Client: Which surface of the target, an insect thioredoxin, does this 64-residue minibinder cover?

Target: MKKFVRNITSSSNLHKLITIKNNDEFLSKVMNSENPVIVNFHAEWCEPCHILTPKMKELVEHKDNIDLAIVDVENHAELVHTFEVKAVPAVIAVKNGLVVDKFIGLVDTSMIENLINKLDKKI

Starting binder: QKILEALMKYKSAKEAQKIAKELLKEYGSEEKVKEVVKEKFGLSEEEFNENERLRFFFFILRNQ

Modelled complex:
């Protein structure tokens, strides 16, 4: 189990879908990412999240220049505080380690589609 | 002094990490760095806590 072989699948600039496990992973996979990263804050008890999160996965699936990171708010109090996530679902766009867009609470699929289009064009 | 000014100018998380490491080495703790940053930029505790860039920077600094 020491070789992390499954990490190789992200080397072809395919979308990374990353469920964030800790702050170090957030730094390496989101803040230090070469691609813009869409960060979805969600929770199991969040009914709208069950529709939004799978849709976000679908929307980025074929975008090789945008990554998706999932943060469970129940396990990441420091990230919730850092980004002032006061409600779920929440979506934050990070580019070069800087927040370039943020949607808290009232997030629907058309907002995510617009965000993805903006990130895709502003390379 | 120059490193504190760079805090407001960095354009990437890698740059921010470099600045954070230098500030920790110079001042020894997050608490001391926070005090120095507030004094340098004339920030109240409220202004400091409400600044999104600074929340980000100190998240990076805490996780070095």
């Amino acid at each position: 189990m020491k070789k992390f072989v499954r990490n190789i699948t992200s080397s072809s600039n395919l979308h990374k879908l990353i469920t964030i496990k800790n702050n170090d992973e957030f730094l390496s996979k989101v803040m230090n990412s070469e691609n813009p990263v869409i960060v979805n804050f969600h929770a199991e008890w969040c009914e709208p999240c069950h529709i939004l999160t799978p849709k976000m996965k679908e929307l980025v699936e074929h975008k090789d220049n945008i990554d998706l990171a999932i943060v469970d708010v129940e396990n990441h109090a420091e990230l919730v505080h850092t980004f002032e996530v006061k409600a779920v679902p929440a979506v934050i766009a990070v580019k070069n380690g800087l927040v370039v867009d943020k949607f808290i609470g009232l997030v629907d699929t058309s907002m995510i589609e617009n965000l993805i289009n903006k990130l895709d064009k502003k390379i | 002094q120059k490193i504190l000014e760079a805090l407001m100018k960095y354009k990437s998380a890698k740059e921010a990490q470099k600045i954070a490491k230098e500030l920790l080495k110079e001042y020894g703790s997050e608490e001391k760095v926070k005090e120095v940053v507030k004094e340098k930029f004339g920030l109240s505790e409220e202004e400091f806590n409400e600044n999104e860039r600074l929340r980000f920077f100190f998240f990076i600094l805490r996780n070095q």

Consultant: It covers a mostly helical patch, where the target's hydrophobic Phe26, Met31, Leu79 and Phe83 lie among polar residues such as Asn23, Glu78 and Glu84. Every structure and binding outcome here comes from computation, not experiment.

Client: What happens on mutating the binder's asparagine 63 to phenylalanine?

Consultant: The variant scores below the start. Asn63, in the binder's C-terminal helix, hydrogen-bonds to the target's Asn23. A phenyl ring cannot make that bond, which may matter, though the variant's pose is uncertain.

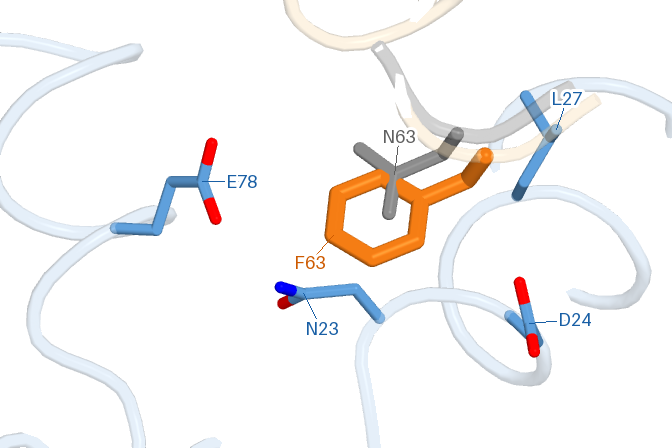
Asparagine 63 to phenylalanine, with the old side chain gray, the new one orange, and target Asn23, Asp24, Leu27 and Glu78 blue. The close-ups each come from a single predicted structure, whose polar contacts are dashed; the text follows the consensus of the predictions, so the two can differ.

Client: And arginine 55 to threonine, in the same helix?

Consultant: That is predicted to impair binding severely. Arg55 rests against the target's Thr82 and forms a salt bridge with its Glu84. No reliable pose emerges, but short, neutral threonine could not replace that charge pair.

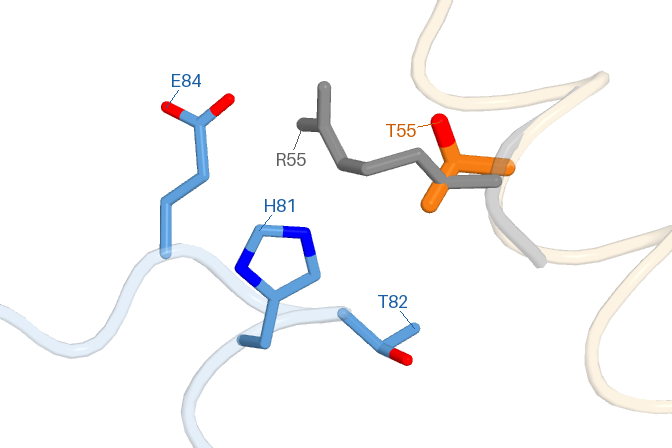
Arginine 55 to threonine, beside target His81, Thr82 and Glu84.

Client: What about glutamine 17 to tyrosine, in the second helix?

Consultant: The modelled interaction gets weaker. Both side chains hydrogen-bond to the target's Asn32, and tyrosine also packs against it, so the contacts do not explain the loss.

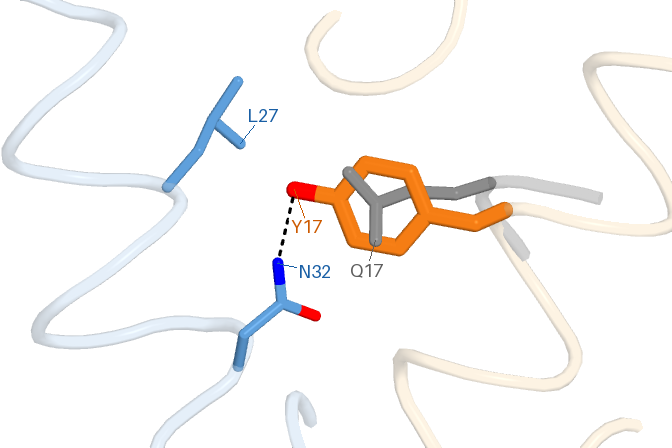
Glutamine 17 to tyrosine, with target Leu27 and Asn32.

Client: Alanine 13 to lysine, also in that helix?

Consultant: This variant is far less likely to bind, by the model. Ala13 sits against the target's Met31 and shares a backbone hydrogen bond with its Asn96. Such a close approach probably leaves little room for lysine, whose placement is unresolved.

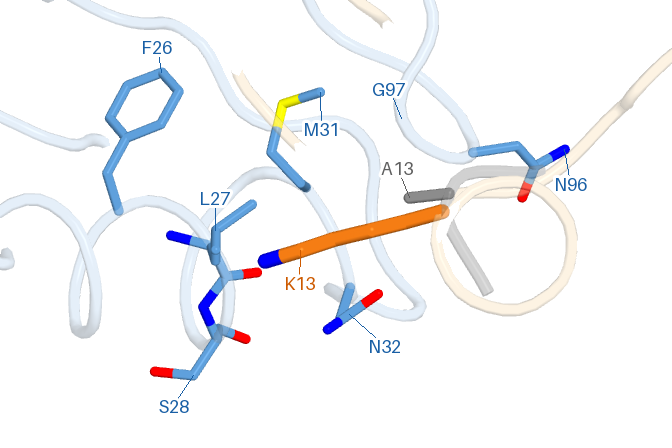
Alanine 13 to lysine, overlaid on the earlier pose near target Met31, Asn32 and Asn96.

Client: How does asparagine 63 to glutamine fare?

Consultant: It is predicted to improve binding, and becomes the working design. Gln63 gives up the hydrogen bond to the target's Asn23 but still touches that residue and reaches its Leu27, as the binder's Gln17 now does too. The extra methylene may help cover that leucine.

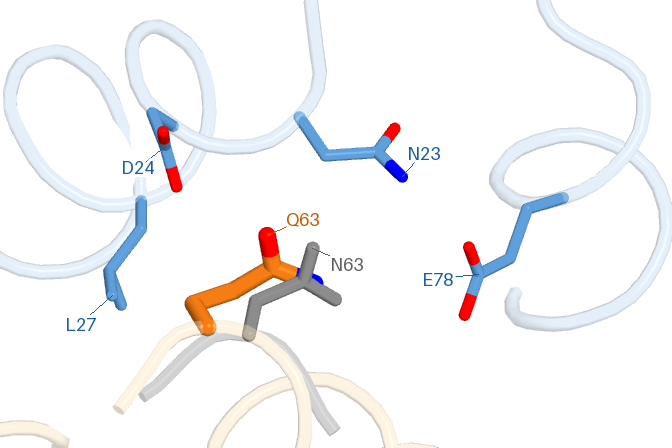
Asparagine 63 to glutamine, among target Asn23, Asp24, Leu27 and Glu78.

Client: On that background, alanine 13 to glutamine?

Consultant: It scores far below the working design. Alanine's fit against target Met31 and Asn96 gives way to an uncertain pose. Glutamine is neutral, so size seems a likelier problem here than charge.

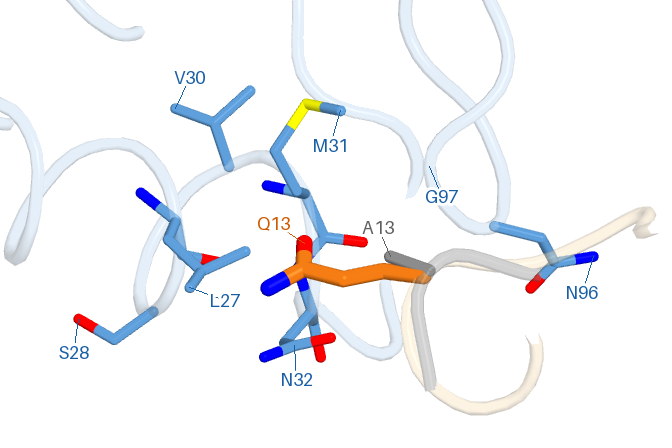
Alanine 13 to glutamine, overlaid on the earlier pose near target Met31, Asn32 and Asn96.

Client: Phenylalanine 59 to arginine, in the C-terminal helix?

Consultant: The modelled interaction gets much weaker. Phe59 nestles among the target's Asn23, Phe26, Glu78, Leu79 and Thr82. Arginine cannot be placed with confidence, and a flexible, charged chain presumably suits this partly hydrophobic pocket poorly.

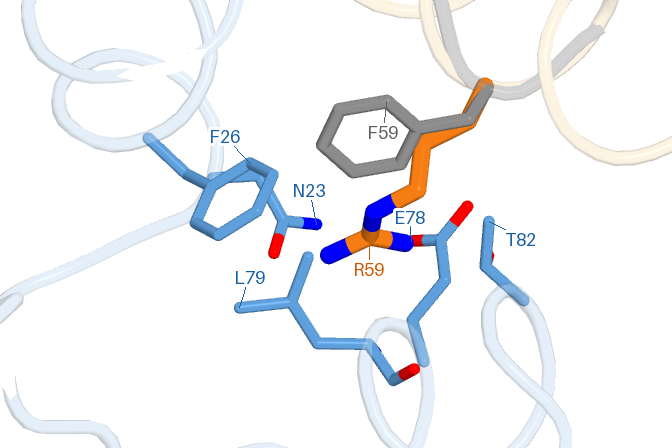
Phenylalanine 59 to arginine, overlaid on the earlier pose near target Phe26, Glu78 and Leu79.

Client: What does serine 12 to asparagine do?

Consultant: It scores about level with the working design and is not kept. Ser12, in a binder loop, only grazes the target's Asn96. Asparagine makes fuller contact, and binder Lys14 gains a backbone hydrogen bond to target Asn32, without evident benefit.

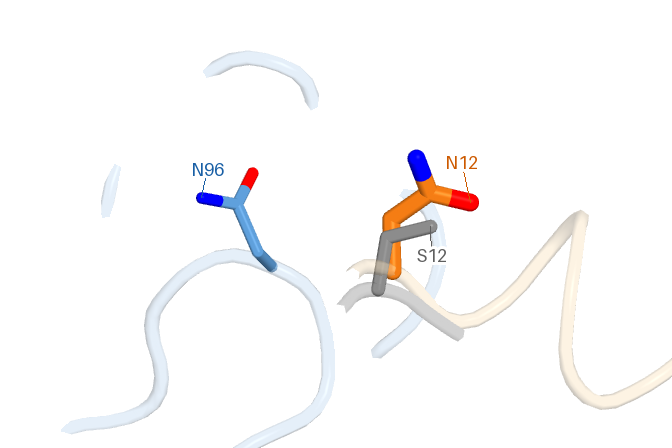
Serine 12 to asparagine, next to target Asn96.

Client: And phenylalanine 59 to leucine?

Consultant: By the model, binding becomes far less likely. No dependable pose replaces the ring's packing around target Phe26 and Leu79. Leucine is hydrophobic too, which suggests that the ring's size and flatness matter.

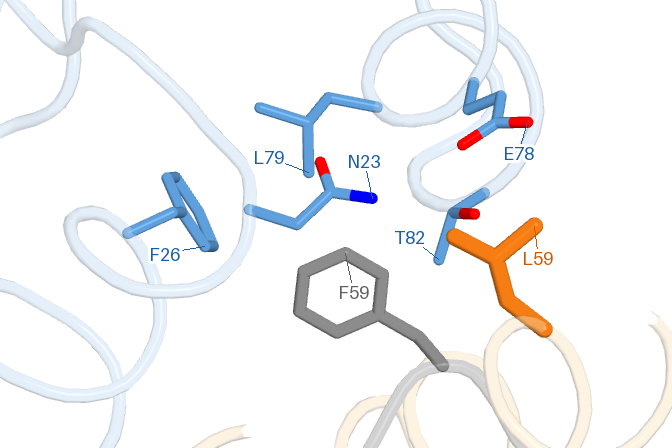
Phenylalanine 59 to leucine, with target Phe26, Leu79 and Thr82.

Client: How about alanine 13 to proline?

Consultant: The mutation is predicted to impair binding greatly. Proline touches the target's Met31 and Gly97, but the backbone bond to its Asn96 disappears, plausibly because proline has no amide hydrogen. Binder Gln17 and Ile60 also lose contact with target Leu27 and Met31, respectively.

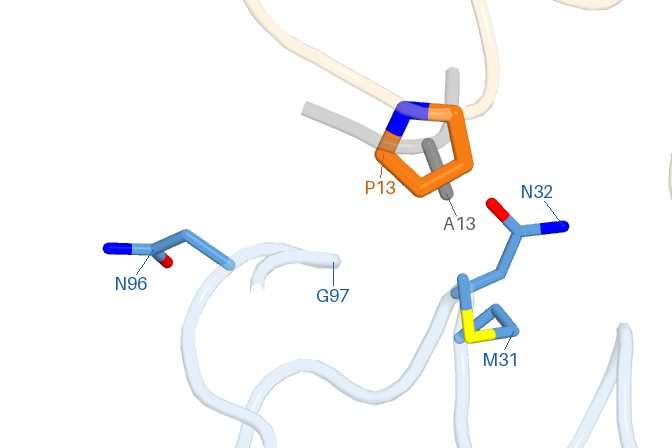
Alanine 13 to proline, beside target Met31, Asn96 and Gly97.

Client: Glutamine 64 to lysine, at the binder's tip?

Consultant: That scores below the working design. Gln64 just brushes the target's Leu27, while lysine finds no lasting partner. Binder Ala13 and Lys14 gain contacts with target Asn32, so the cause of the decline is unclear.

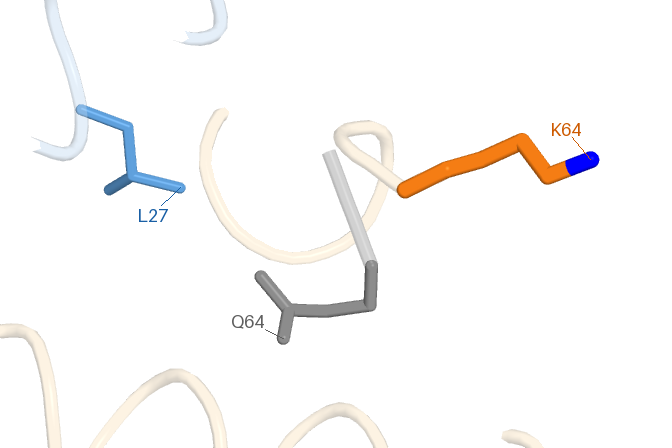
Glutamine 64 to lysine, near target Leu27.

Client: What of phenylalanine 59 to serine?

Consultant: The modelled interaction gets far weaker. The pose is uncertain, but small, polar serine would probably leave empty the space that the ring fills beside target Phe26 and Leu79.

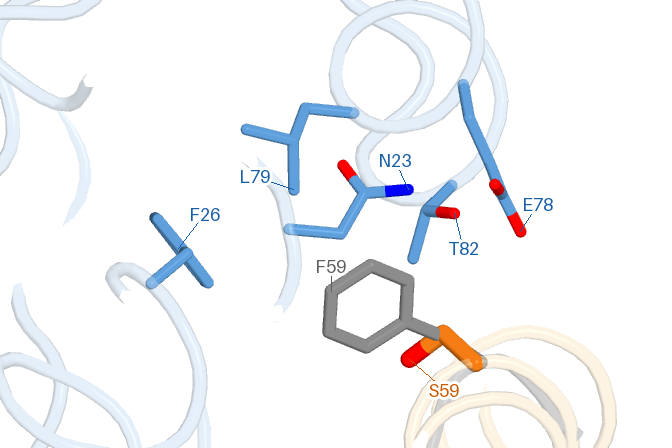
Phenylalanine 59 to serine, overlaid on the earlier pose near target Phe26, Leu79 and Thr82.

Client: And glutamine 63 to tyrosine?

Consultant: It is less likely to bind, by the model. Tyrosine packs against and hydrogen-bonds to the target's Asn23 and Glu78, but binder positions 63 and 17 both let go of target Leu27. Covering that leucine may be worth more than the added polar bonds.

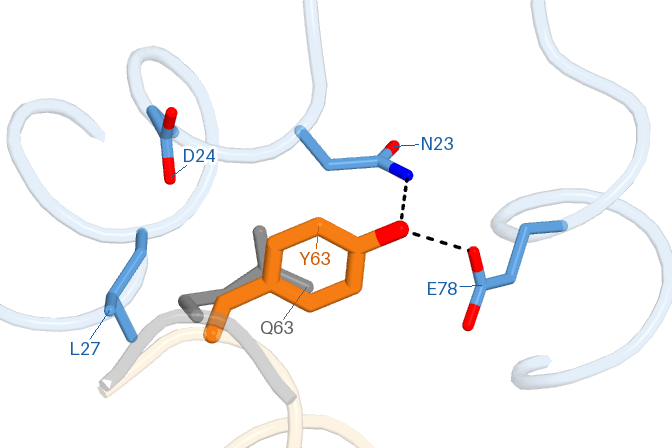
Glutamine 63 to tyrosine, among target Asn23, Leu27 and Glu78.

Client: How does arginine 55 to methionine compare?

Consultant: It scores far below the working design. There, Arg55 lies along the target's His81, Thr82 and Glu84, bonding to the Thr82 backbone and pairing with the Glu84 charge. Methionine merely skims Thr82, so length without the charged, hydrogen-bonding tip appears insufficient.

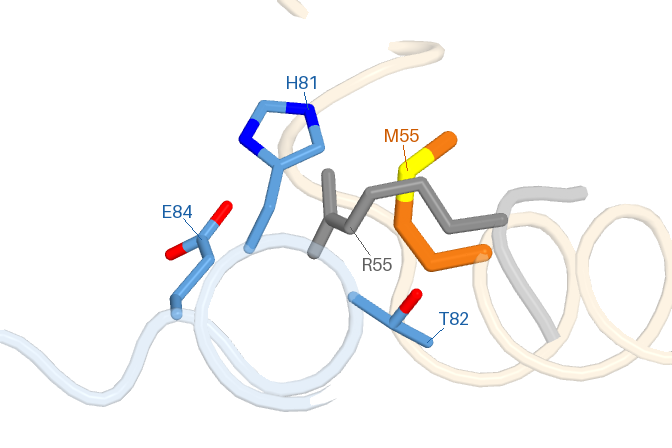
Arginine 55 to methionine, with target His81, Thr82 and Glu84.

Client: Glutamine 63 to serine?

Consultant: This is predicted to impair binding. Glutamine's packing shrinks to glancing contact with target Asn23, Asp24 and Leu27, and binder Ile60 leaves target Met31. Serine seems too short.

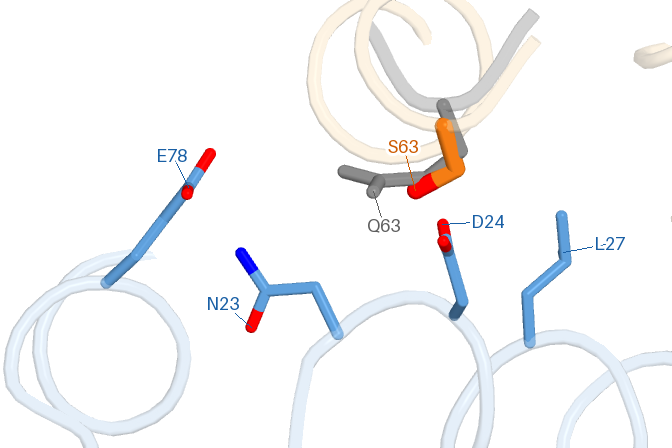
Glutamine 63 to serine, near target Asn23, Asp24 and Leu27.

Client: What about alanine 13 to valine?

Consultant: The model makes it much less likely to bind. It has no trustworthy pose, and even this modest, branched side chain may crowd the close approach that alanine makes to target Met31 and Asn96.

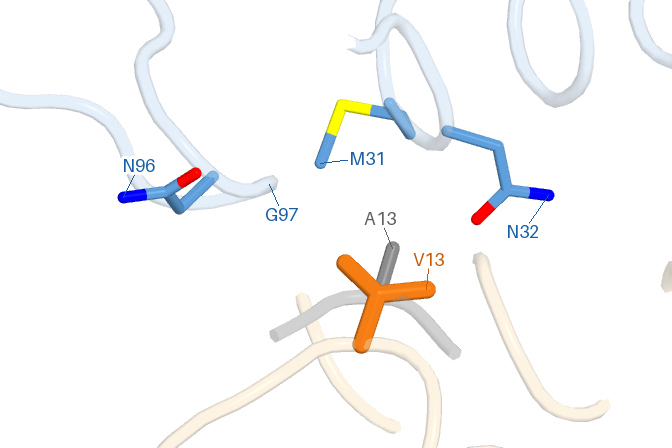
Alanine 13 to valine, beside target Met31, Asn96 and Gly97.

Client: And phenylalanine 59 to tyrosine?

Consultant: The modelled interaction gets much weaker. Tyrosine keeps the ring's packing partners and adds hydrogen bonds to target Asn23, while binder Ile60 loses target Met31. The contacts hardly explain so large a drop, though accommodating the hydroxyl may be costly.

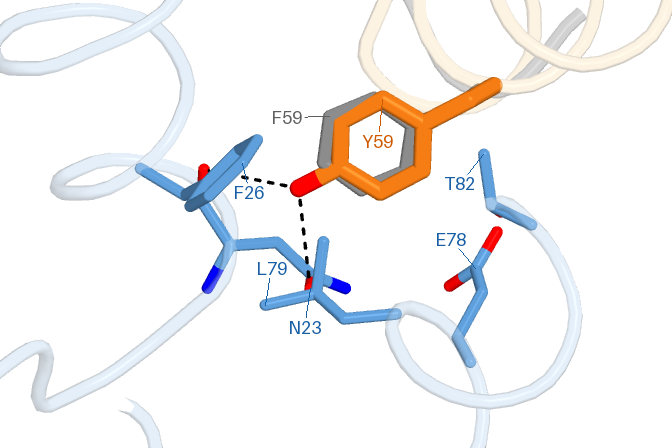
Phenylalanine 59 to tyrosine, among target Asn23, Phe26 and Leu79.

Client: Phenylalanine 56 to isoleucine, in the same helix?

Consultant: It is predicted to improve binding greatly, and becomes the working design. Phe56 touches the target's Thr82, Phe83 and Val99, and isoleucine keeps the first two. Binder Arg55 gains a hydrogen bond to the backbone of target His81, while binder Ile60 and Gln63 lose target Met31 and Asn23, respectively. The smaller side chain may let the helix settle more favorably.

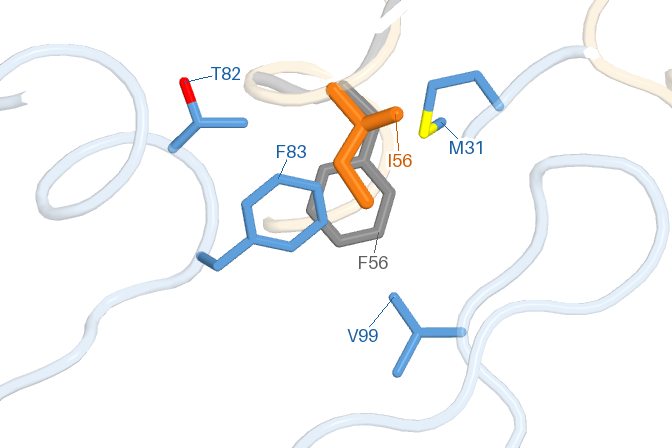
Phenylalanine 56 to isoleucine, with target Met31, Thr82, Phe83 and Val99.

Client: Which design comes out best overall?

Consultant: The one carrying asparagine 63 to glutamine and phenylalanine 56 to isoleucine. It scores far above the start, with a confidently predicted interface.

Final binder: QKILEALMKYKSAKEAQKIAKELLKEYGSEEKVKEVVKEKFGLSEEEFNENERLRIFFFILRQQ

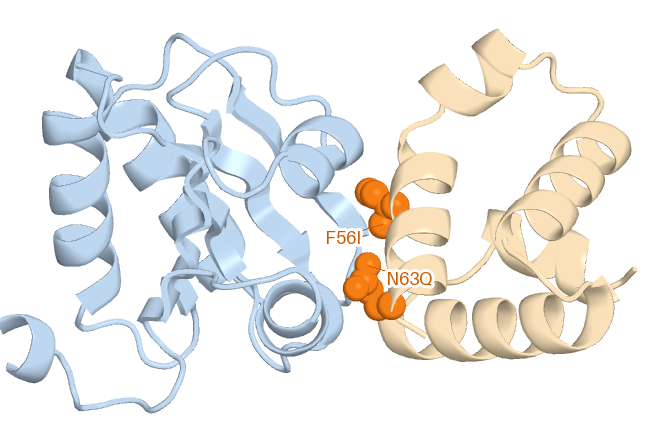
The final complex, with the target pale blue, the binder pale orange and the side chains changed from the start as orange spheres.

Client: So what does this target want from a binder?

Consultant: The predictions favor three binder anchors: a tiny Ala13 against target Met31 and Asn96, a positive Arg55 pairing with target Glu84, and the plain aromatic ring of Phe59 beside target Phe26 and Leu79. Every replacement tried at these positions scores far lower. They also prefer isoleucine to phenylalanine at 56, glutamine to tyrosine at 17, and a glutamine at 63 that reaches target Leu27. Binder Tyr10, Glu52 and Arg62 contact target Leu98, Lys102 and Glu78, respectively, but their importance is untested.

The predictions argue against bulk or proline at 13, neutral residues at 55, even an added hydroxyl at 59, and aromatic or very short side chains at 63. On this surface, fit appears to count for more than extra hydrogen bonds.